# Mutating a nanobody against a Variovorax anti-sigma factor antagonist

The site on this anti-sigma factor antagonist from Variovorax posed a problem of mixed chemistry. Its largely helical surface placed glutamates and glutamines beside leucines and alanine, so a binder had to cover nonpolar patches without leaving polar groups stripped of water and unpaired. The binder was a 116-residue nanobody (VHH), numbered here sequentially along the chain.

Target sequence: MEISSQTEGTHVLVINLREDNLDASNVAEFKETVLALIQPYAHVVLDLTGVKFIDSSGLGAMILCLRQLNARQGDIRLCNLSVTVLALFELMRMNRVFNIHSSREAAVASFG

Starting nanobody: EVQLQASGGGLVQAGGSLRLSCAASRSEGIQFIIGWYRQAPGKQRELVASINKEGGRIYPDSVKGRFAISRDNAENTVYLQMNSLKPEDTAVYYCNTFDEKYTAFWGQGTQVTVSS

Folding the sequences together gives this model.
Amino acid sequence: MEISSQTEGTHVLVINLREDNLDASNVAEFKETVLALIQPYAHVVLDLTGVKFIDSSGLGAMILCLRQLNARQGDIRLCNLSVTVLALFELMRMNRVFNIHSSREAAVASFG
Amino acid sequence: EVQLQASGGGLVQAGGSLRLSCAASRSEGIQFIIGWYRQAPGKQRELVASINKEGGRIYPDSVKGRFAISRDNAENTVYLQMNSLKPEDTAVYYCNTFDEKYTAFWGQGTQVTVSS
């Protein structure tokens, strides 16, 4: 699984998932990697460029990360969802759970 | 609850090595994700190594090839071997772990100072 990350400014961690999918085949590695990365941060952007599929396991892992950040008054915000993934999120009402932005820049700016 | 004890810091010359230890009060404390983090004065805390339940390891590029994390289940301890140390590695080093509910627990820090 390929995950990269970088800090934007001094406060926002941007995580790039460089996989076609987030599902049962890779969700354990995703959780373990992302939980370790986000510990020093309250404000995280998950960039989903190139991700074509997310199943219930993947959604659960994203919700776990959200809960971890919310527990310390932070948030994980999403950007660059494909048309297919965005449609799934809207159907499952995940747009009520996550803050979703059309670009990385917009997601980062949303934290001020 | 899990308690973590970090140790092994000290003063070392550039190019030198140190081994940090993170001992857990219970065996459960090292069975999940264990991470080493560092914070230099005026800087944000950053990840330097982690090891997952299956033994998979993560290193940022700044330390990859120089630092190695390992776990000793018999001693209930996680180690960070730091080689080829640079002045930029000077920081307080912290370890953490998670419980089964993914609650993070942190050890107290240990100071590492690398002189040129």
């Amino acid at each position: 699984m390929e995950i990269s990350s970088q800090t934007e400014g001094t406060h926002v961690l941007v995580i790039n998932l460089r996989e076609d999918n987030l599902d049962a085949s890779n969700v354990a590695e995703f959780k373990e990697t992302v939980l370790a990365l986000i510990q020093p941060y309250a404000h995280v952007v998950l960039d989903l460029t190139g991700v074509k599929f997310i199943d219930s396991s993947g959604l659960g892992a994203m919700i776990l990360c959200l809960r971890q950040l919310n527990a310390r008054q932070g948030d994980i915000r999403l950007c660059n969802l494909s048309v297919t993934v965005l449609a799934l999120f809207e159907l499952m009402r995940m747009n009520r759970v996550f803050n979703i932005h059309s670009s990385r820049e917009a997601a980062v700016a949303s934290f001020g | 609850e899990v308690q973590l004890q970090a140790s092994g810091g000290g003063l070392v010359q550039a190019g030198g090595s140190l081994r940090l230890s993170c001992a857990a009060s219970r065996s459960e404390g090292i069975q999940f994700i264990i991470g080493w983090y560092r914070q230099a004065p005026g800087k944000q805390r950053e990840l330097v190594a982690s090891i997952n339940k299956e033994g998979g390891r993560i290193y940022p590029d700044s330390v990859k090839g120089r630092f190695a994390i390992s776990r000793d289940n018999a001693e209930n301890t996680v180690y960070l071997q730091m080689n080829s140390l640079k002045p930029e590695d000077t920081a307080v080093y912290y370890c953490n772990t998670f419980d089964e509910k993914y609650t993070a627990f942190w050890g107290q820090g240990t100071q590492v100072t690398v002189s040129s």

Nothing was tested at the bench, and all structures and binding effects were computed. A script chose the mutations, and each candidate was built from and compared with the reference, the best design up to that point. Mutated positions always belong to the binder.

At the start, the binder's CDR1 and CDR2 lay against target E32 and T33, while CDR3 reached target L35, Q39, L64 and Q68. Framework residues Y37, Q44, L47 and W106 covered the target from A36 to Y41.

## S50K/K53R

S50K/K53R was annotated as affinity-reducing in the prediction. In CDR2, S50 had only grazed target A36, and K53 had grazed target E32. The candidate could not be placed reliably, so its new contacts were unknown. Extra positive charge might seem suited to an acidic patch, but lysine may have been too long for the space beside A36. The starting design remained the reference.

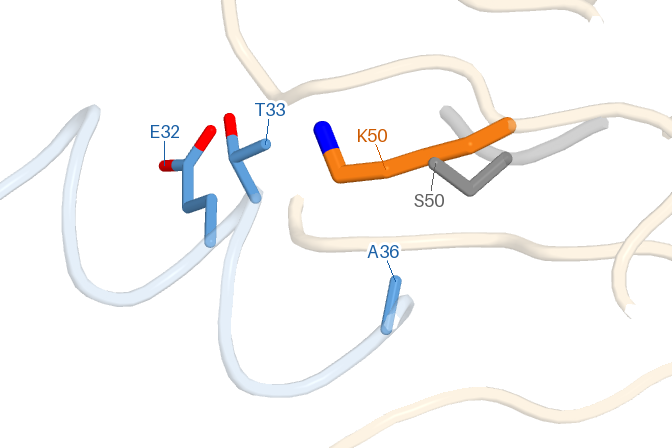
S50K near target E32, T33 and A36, with the old side chain in gray, the new one in orange and target residues in blue. These views use one predicted model apiece and draw its polar contacts as dashes; the text counts only contacts that most of the models share.

## N52T

With N52T, the binder was expected to bind more tightly. N52 in CDR2 had rested against target E32 and hydrogen-bonded to it. Threonine kept the contact without that bond, while the backbone of binder K53 gained a hydrogen bond to E32. The compact, branched side chain may have let the loop settle more favorably around the glutamate. N52T entered the reference.

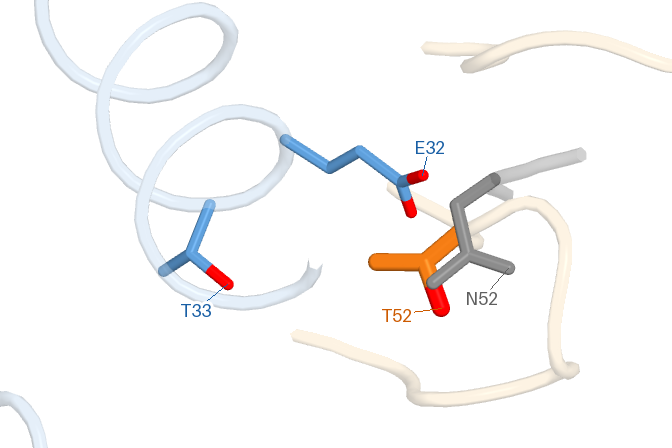
N52T beside target E32 and T33.

## I33L/I58E

On a quick pass, I33L/I58E seemed to hurt predicted binding badly. I33 in CDR1 had leaned on target E32, and I58 in CDR2 on target T33. No dependable binding geometry emerged afterward. Glutamate replaced a nonpolar contact with a negative charge near an acidic helix, a plausible penalty, although leucine's different branching could also have mattered. The pair was dropped.

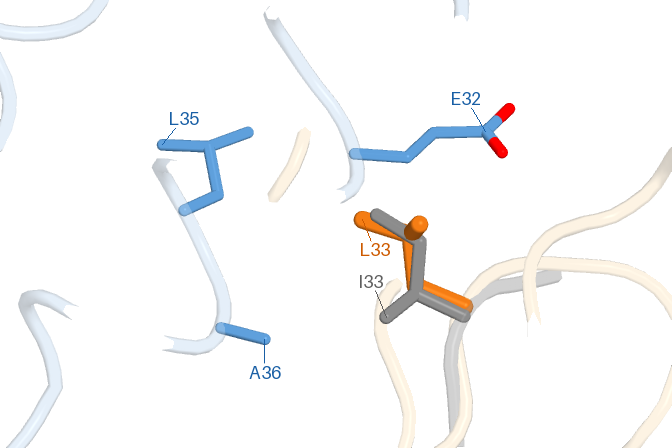
I33L with target E32, L35 and A36.

## N96H/F98H

The computed annotation for N96H/F98H was strongly affinity-reducing. In CDR3, N96 had brushed target Q39, while F98 had covered target L35 and Q39. The model could not settle on a complex for the candidate. Histidine is smaller and more polar than phenylalanine and probably covered the leucine less well, but its effect could not be separated from that of H96. Neither was kept.

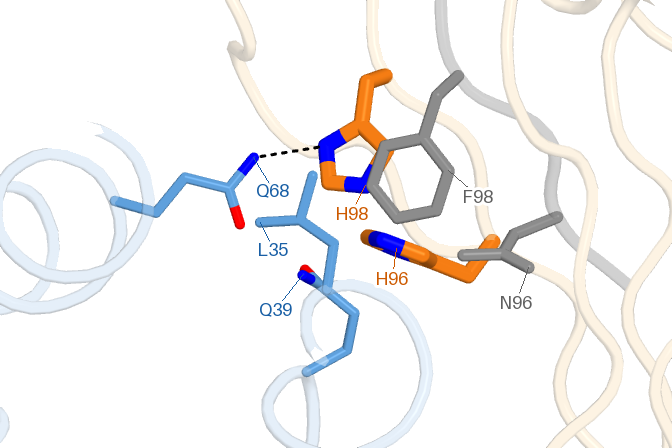
F98H and N96H near target L35, Q39 and Q68.

## N96E

With N96E, the binder was expected to bind much less tightly. Although N96 had made only marginal contact with target Q39, this mutation alone left the binding arrangement uncertain. The position may have had little room for a longer side chain, or no partner for a charge. The reference kept N96.

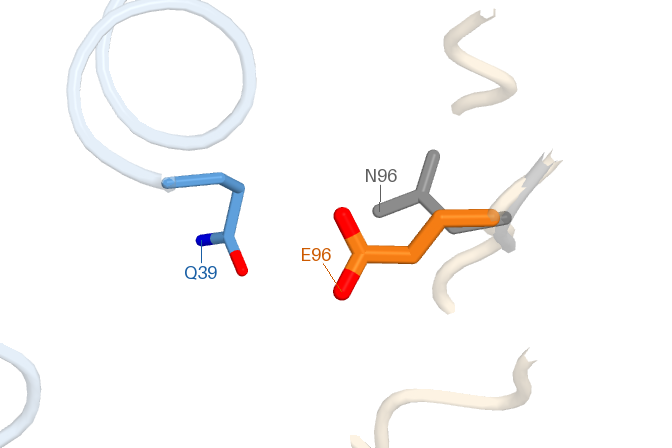
N96E near target Q39, with the variant laid onto the earlier design's pose.

## T52Y/Y102I

T52Y/Y102I appeared to do serious harm to modelled binding. T52 had sat against target E32, and Y102 in CDR3 had lain across target L35 and L64 while its backbone hydrogen-bonded to target Q68. No trustworthy placement was found. A ring at 52 could have crowded the helix, and isoleucine at 102 could have fallen short of the leucines. Both were discarded.

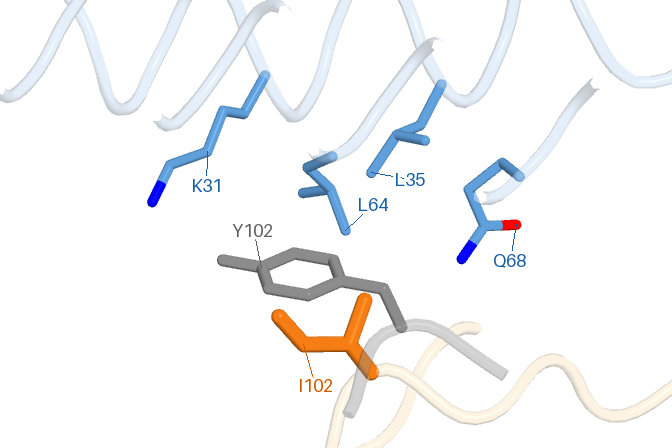
Y102I laid onto the earlier design's pose, with target K31, L35, L64 and Q68.

## I33P

The prediction marked I33P as affinity-enhancing. Where isoleucine had contacted target E32, proline touched both E32 and A36. Its ring offers a compact nonpolar surface and restricts the backbone, which may have steadied CDR1 against the helix. I33P was carried forward, and in this new reference T52 also hydrogen-bonded to target E29, and Y102 to target K31.

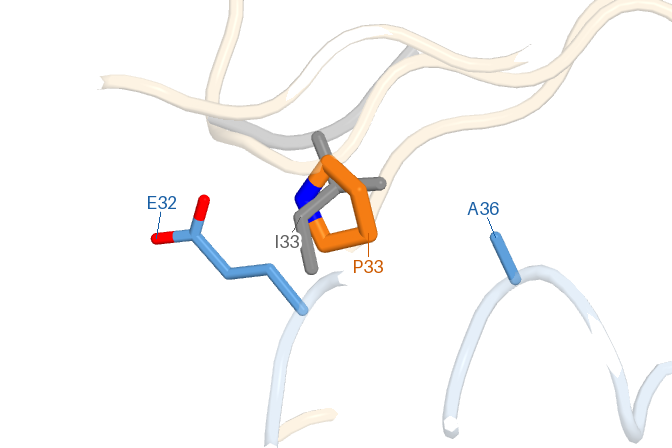
I33P against target E32 and A36.

## Y102R

With Y102R, binding was expected to be far weaker. Tyrosine had combined hydrogen bonds to target K31 and Q68 with coverage of L35 and L64, whereas the arginine variant had no reliable pose. Arginine would bring a positive charge toward a lysine and remove an aromatic face from the leucines, either of which could explain the loss. Y102 stayed.

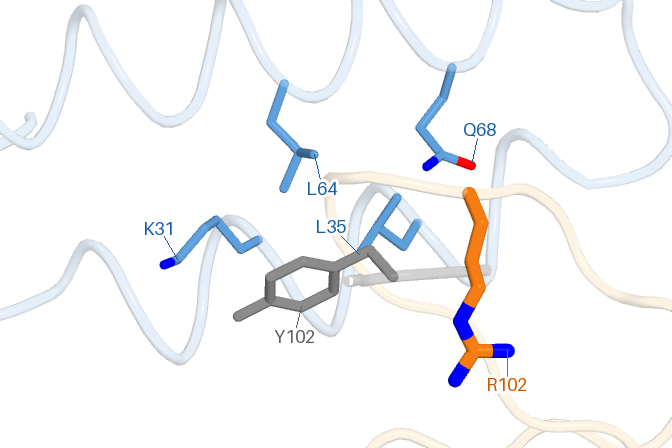
Y102R laid onto the earlier design's pose, among target K31, L35, L64 and Q68.

## P33H/T52K/F98N/Y102L

At first pass, P33H/T52K/F98N/Y102L looked very damaging to predicted binding. The original residues had engaged target E32 and A36 (P33), E29 and E32 (T52), and the region around L35 (F98 and Y102). The resulting complex was too uncertain to interpret. Removing both aromatic rings from L35 was a likely cost, but no single mutation could be blamed. The reference was unchanged.

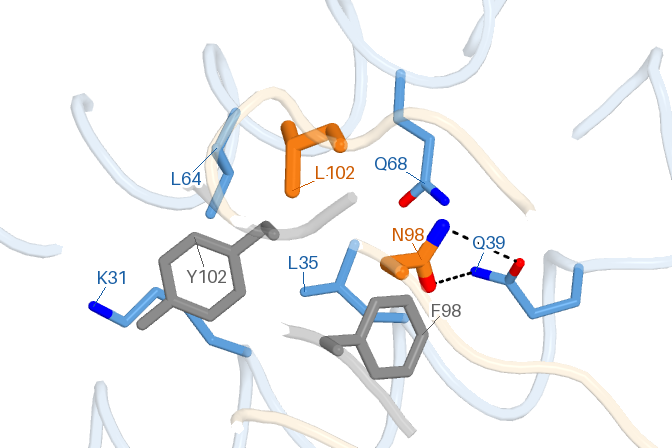
Y102L and F98N with target K31, L35, Q39, L64 and Q68.

## F32L/T52S/G56K/N96Y

F32L/T52S/G56K/N96Y received a predicted annotation of sharply reduced affinity. Binder F32, G56 and N96 had only skimmed target E32, E29 and Q39, respectively, while T52 had been seated between the two glutamates. The candidate gave no credible docking geometry. Serine retained a hydroxyl but lacked threonine's methyl group, and tyrosine may have overfilled position 96. None was adopted.

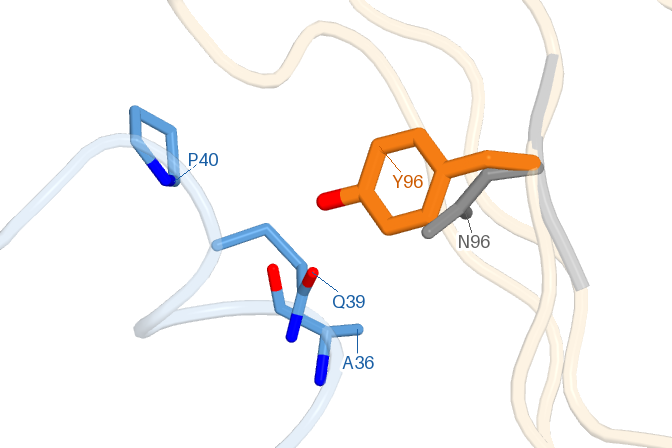
N96Y laid onto the earlier design's pose, near target A36, Q39 and P40.

## F32Y/P33V/G56I/Y102R

With F32Y/P33V/G56I/Y102R, the binder was expected to hold much less tightly. Y32 and I56 made no lasting contact, and V33 touched target E32 but not A36. R102 retained the backbone hydrogen bond to target Q68 but lost tyrosine's interactions with K31, L35 and L64, consistent with the result for Y102R alone. Framework gains, with Q44 on target Y41, R45 on P40 and L47 on A36, evidently did not compensate. The candidate was set aside.

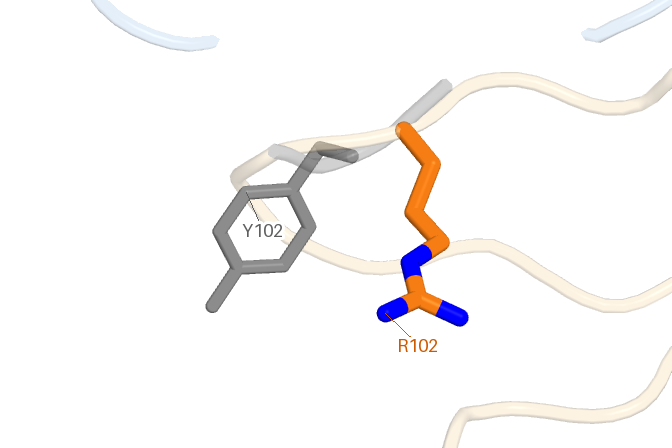
Y102R with the old binder laid onto the new pose and no target residue close enough to be drawn.

## F32W/P33D/S50T/T52E

A quick look at F32W/P33D/S50T/T52E suggested a severe loss of computed binding. P33 and T52 had both contacted target E32, with T52 also bonding to E29, while F32 and S50 had been peripheral. The model gave no clear placement. Two new carboxylates facing these glutamates made repulsion a reasonable inference, though added bulk at 32 and 50 may have contributed. The set was not retained.

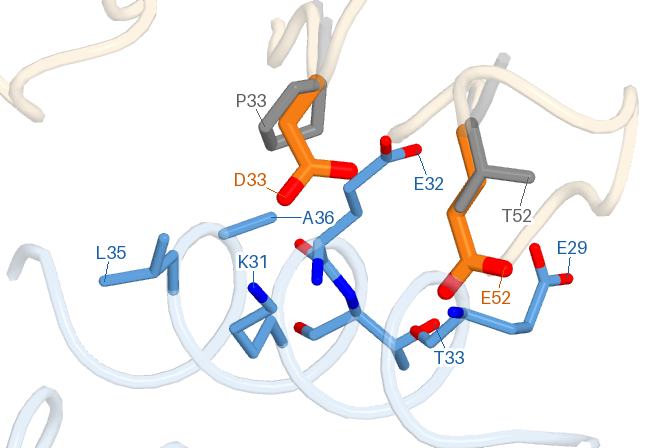
P33D and T52E laid onto the earlier design's pose, with target E29, K31, E32, T33, L35 and A36.

## S50F/G56N

S50F/G56N was predicted to be strongly affinity-reducing. Both positions had scarcely reached the target before. F50 now pressed against target E32 and A36, and N56 hydrogen-bonded to target E29. However, binder L47 lost target L37, and T52 lost E32. The new contacts may have come at the price of displacing better ones, and the pair was left out.

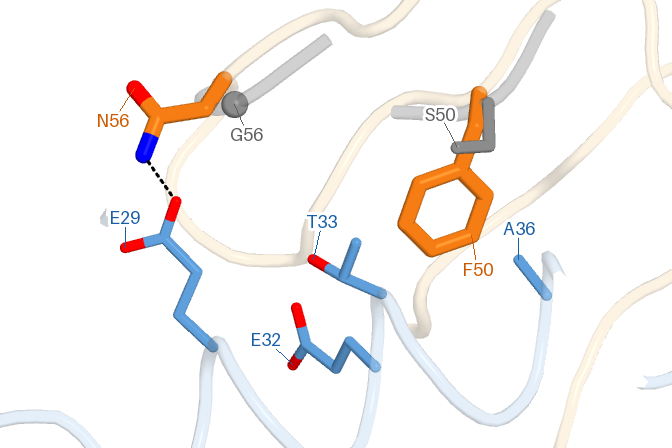
S50F and G56N facing target E29, E32, T33 and A36.

## K53S/I58Y

With K53S/I58Y, tighter binding was expected. S53 kept the backbone hydrogen bond to target E32 and added another through its side chain. Y58 preserved isoleucine's contact with target T33, extended to L37 and hydrogen-bonded to S5 on a target strand. Binder Q44 and L47 also regained contact with target Y41 and A36. Both hydroxyl-bearing residues appeared well matched to their surroundings, so the gain could not be assigned to either. Both joined the reference.

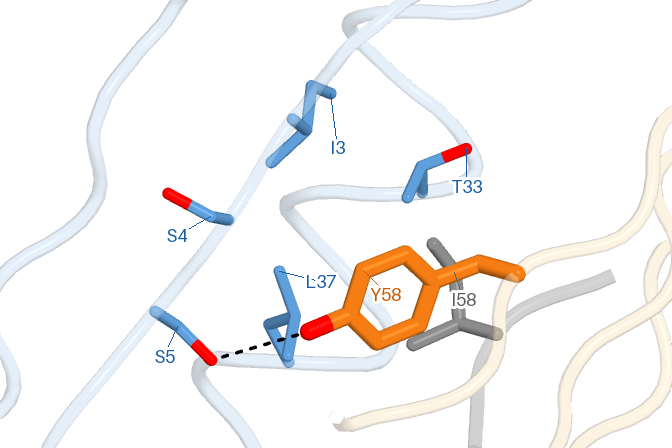
I58Y with target I3, S4, S5, T33 and L37.

## T52N

On a quick pass, the reversion T52N seemed to hurt modelled binding greatly. Asparagine still touched target E32 but gave up threonine's hydrogen bond and close contact with E29. Binder E54 also moved away from the like-charged E29, yet that apparent relief did not rescue the candidate. Threonine seemed the better fit between the glutamates and was retained.

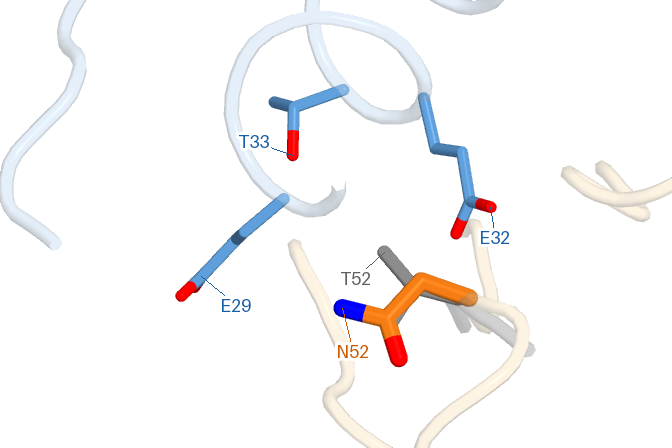
T52N beside target E29, E32 and T33.

## G56Y/Y58F/F98L/A104F

The annotation for G56Y/Y58F/F98L/A104F was a large predicted drop in affinity. Y56 reached target E29 and hydrogen-bonded to the backbone of target M1, while binder T52 lost its hold on E29. F58 kept target T33 and L37 and added I3, but lacked the hydroxyl that had bonded to S5. In CDR3, L98 kept target L35 but lost Q39, which F104 now contacted more fully than alanine had. The added nonpolar surface apparently did not repay the lost interactions, and the reference stood.

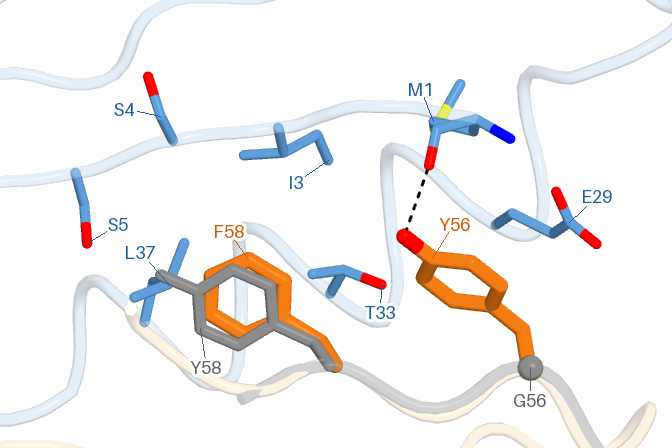
Y58F and G56Y with target M1, I3, S4, S5, E29, T33 and L37.

## T52D/F98V

With T52D/F98V, the binder was expected to bind far less tightly. T52 had engaged target E29 and E32, and F98 had spanned target L35 and Q39. Their replacements yielded no well-defined complex. Aspartate probably repelled the glutamates, and valine was probably too short to replace the ring, though neither effect was isolated. Neither mutation was carried forward.

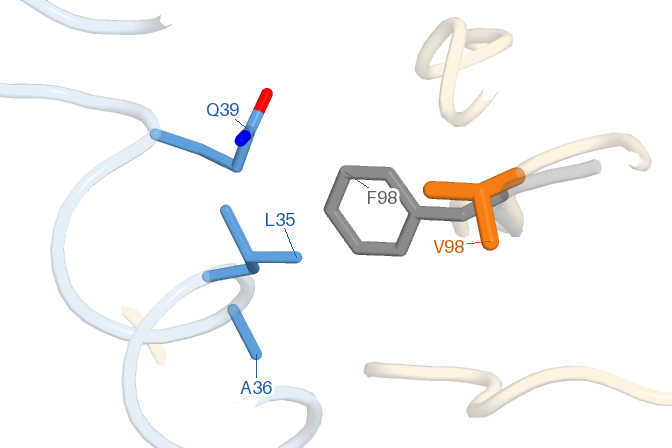
F98V laid onto the earlier design's pose, near target L35, A36 and Q39.

## Q31G/I34V/K101N/A104S

Q31G/I34V/K101N/A104S seemed, at first pass, to help predicted binding. Positions 31 and 34 in CDR1 and 101 in CDR3 had no persistent target contact before or after. S104 turned alanine's glancing contact with target Q39 into a hydrogen bond, as suits a small hydroxyl beside an amide. This was the visible gain, but the other mutations could have helped through loop shape or charge. All four entered the reference.

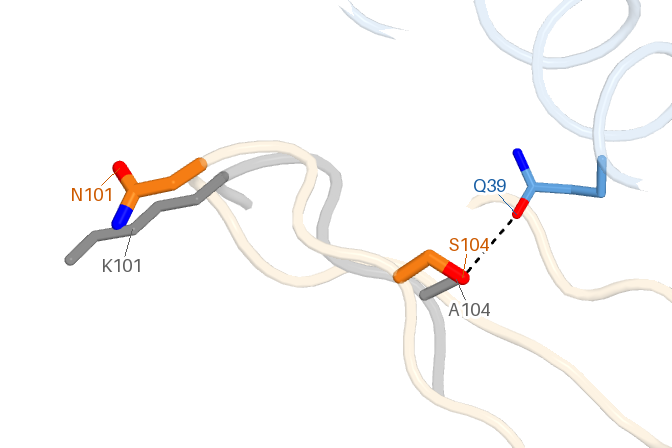
A104S and K101N, with target Q39.

## The resulting design

The best design overall carried Q31G/I33P/I34V/N52T/K53S/I58Y/K101N/A104S. Its predicted binding was far better than that of the start, and its interface was modelled with confidence.

Final nanobody: EVQLQASGGGLVQAGGSLRLSCAASRSEGIGFPVGWYRQAPGKQRELVASITSEGGRYYPDSVKGRFAISRDNAENTVYLQMNSLKPEDTAVYYCNTFDENYTSFWGQGTQVTVSS

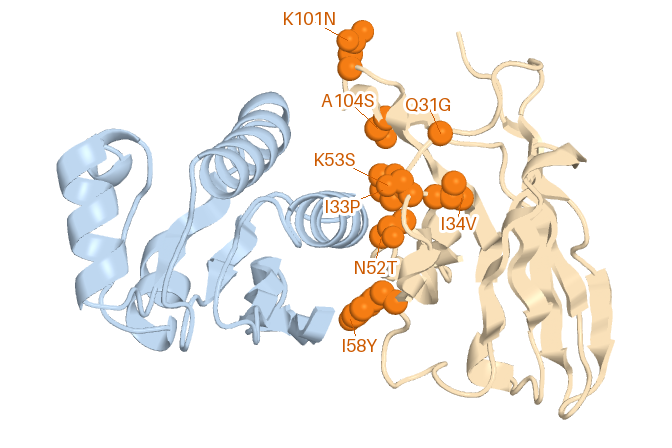
The final complex, with the target in pale blue, the binder in pale orange and side chains that differ from the start as orange spheres.

## What the predictions favored

At target E29 and E32, the predictions favored compact, uncharged binder residues: proline at 33, threonine at 52 and, as part of a pair, serine at 53. Candidates that added acids along this helix fared poorly, although the existing E54 remained near E29.

Aromatic side chains covered the nonpolar patches, with F98 and Y102 over target L35 and Y58 over T33 and L37. The tyrosines also supplied hydrogen bonds, Y102 to target K31 and Y58 to S5. Around target Q39 and P40, the favored design combined a small hydroxyl at 104 with the framework contacts of Y37, Q44 and W106, while L47 covered A36 and L37.

The clearest changes to avoid were N96E, Y102R and the return to asparagine at 52. Every candidate that replaced F98 or enlarged position 50 or 56 also lost predicted affinity, though always alongside other mutations. Overall, the predictions favored keeping the aromatic contacts and adding hydrogen bonds that fit without displacing their neighbors.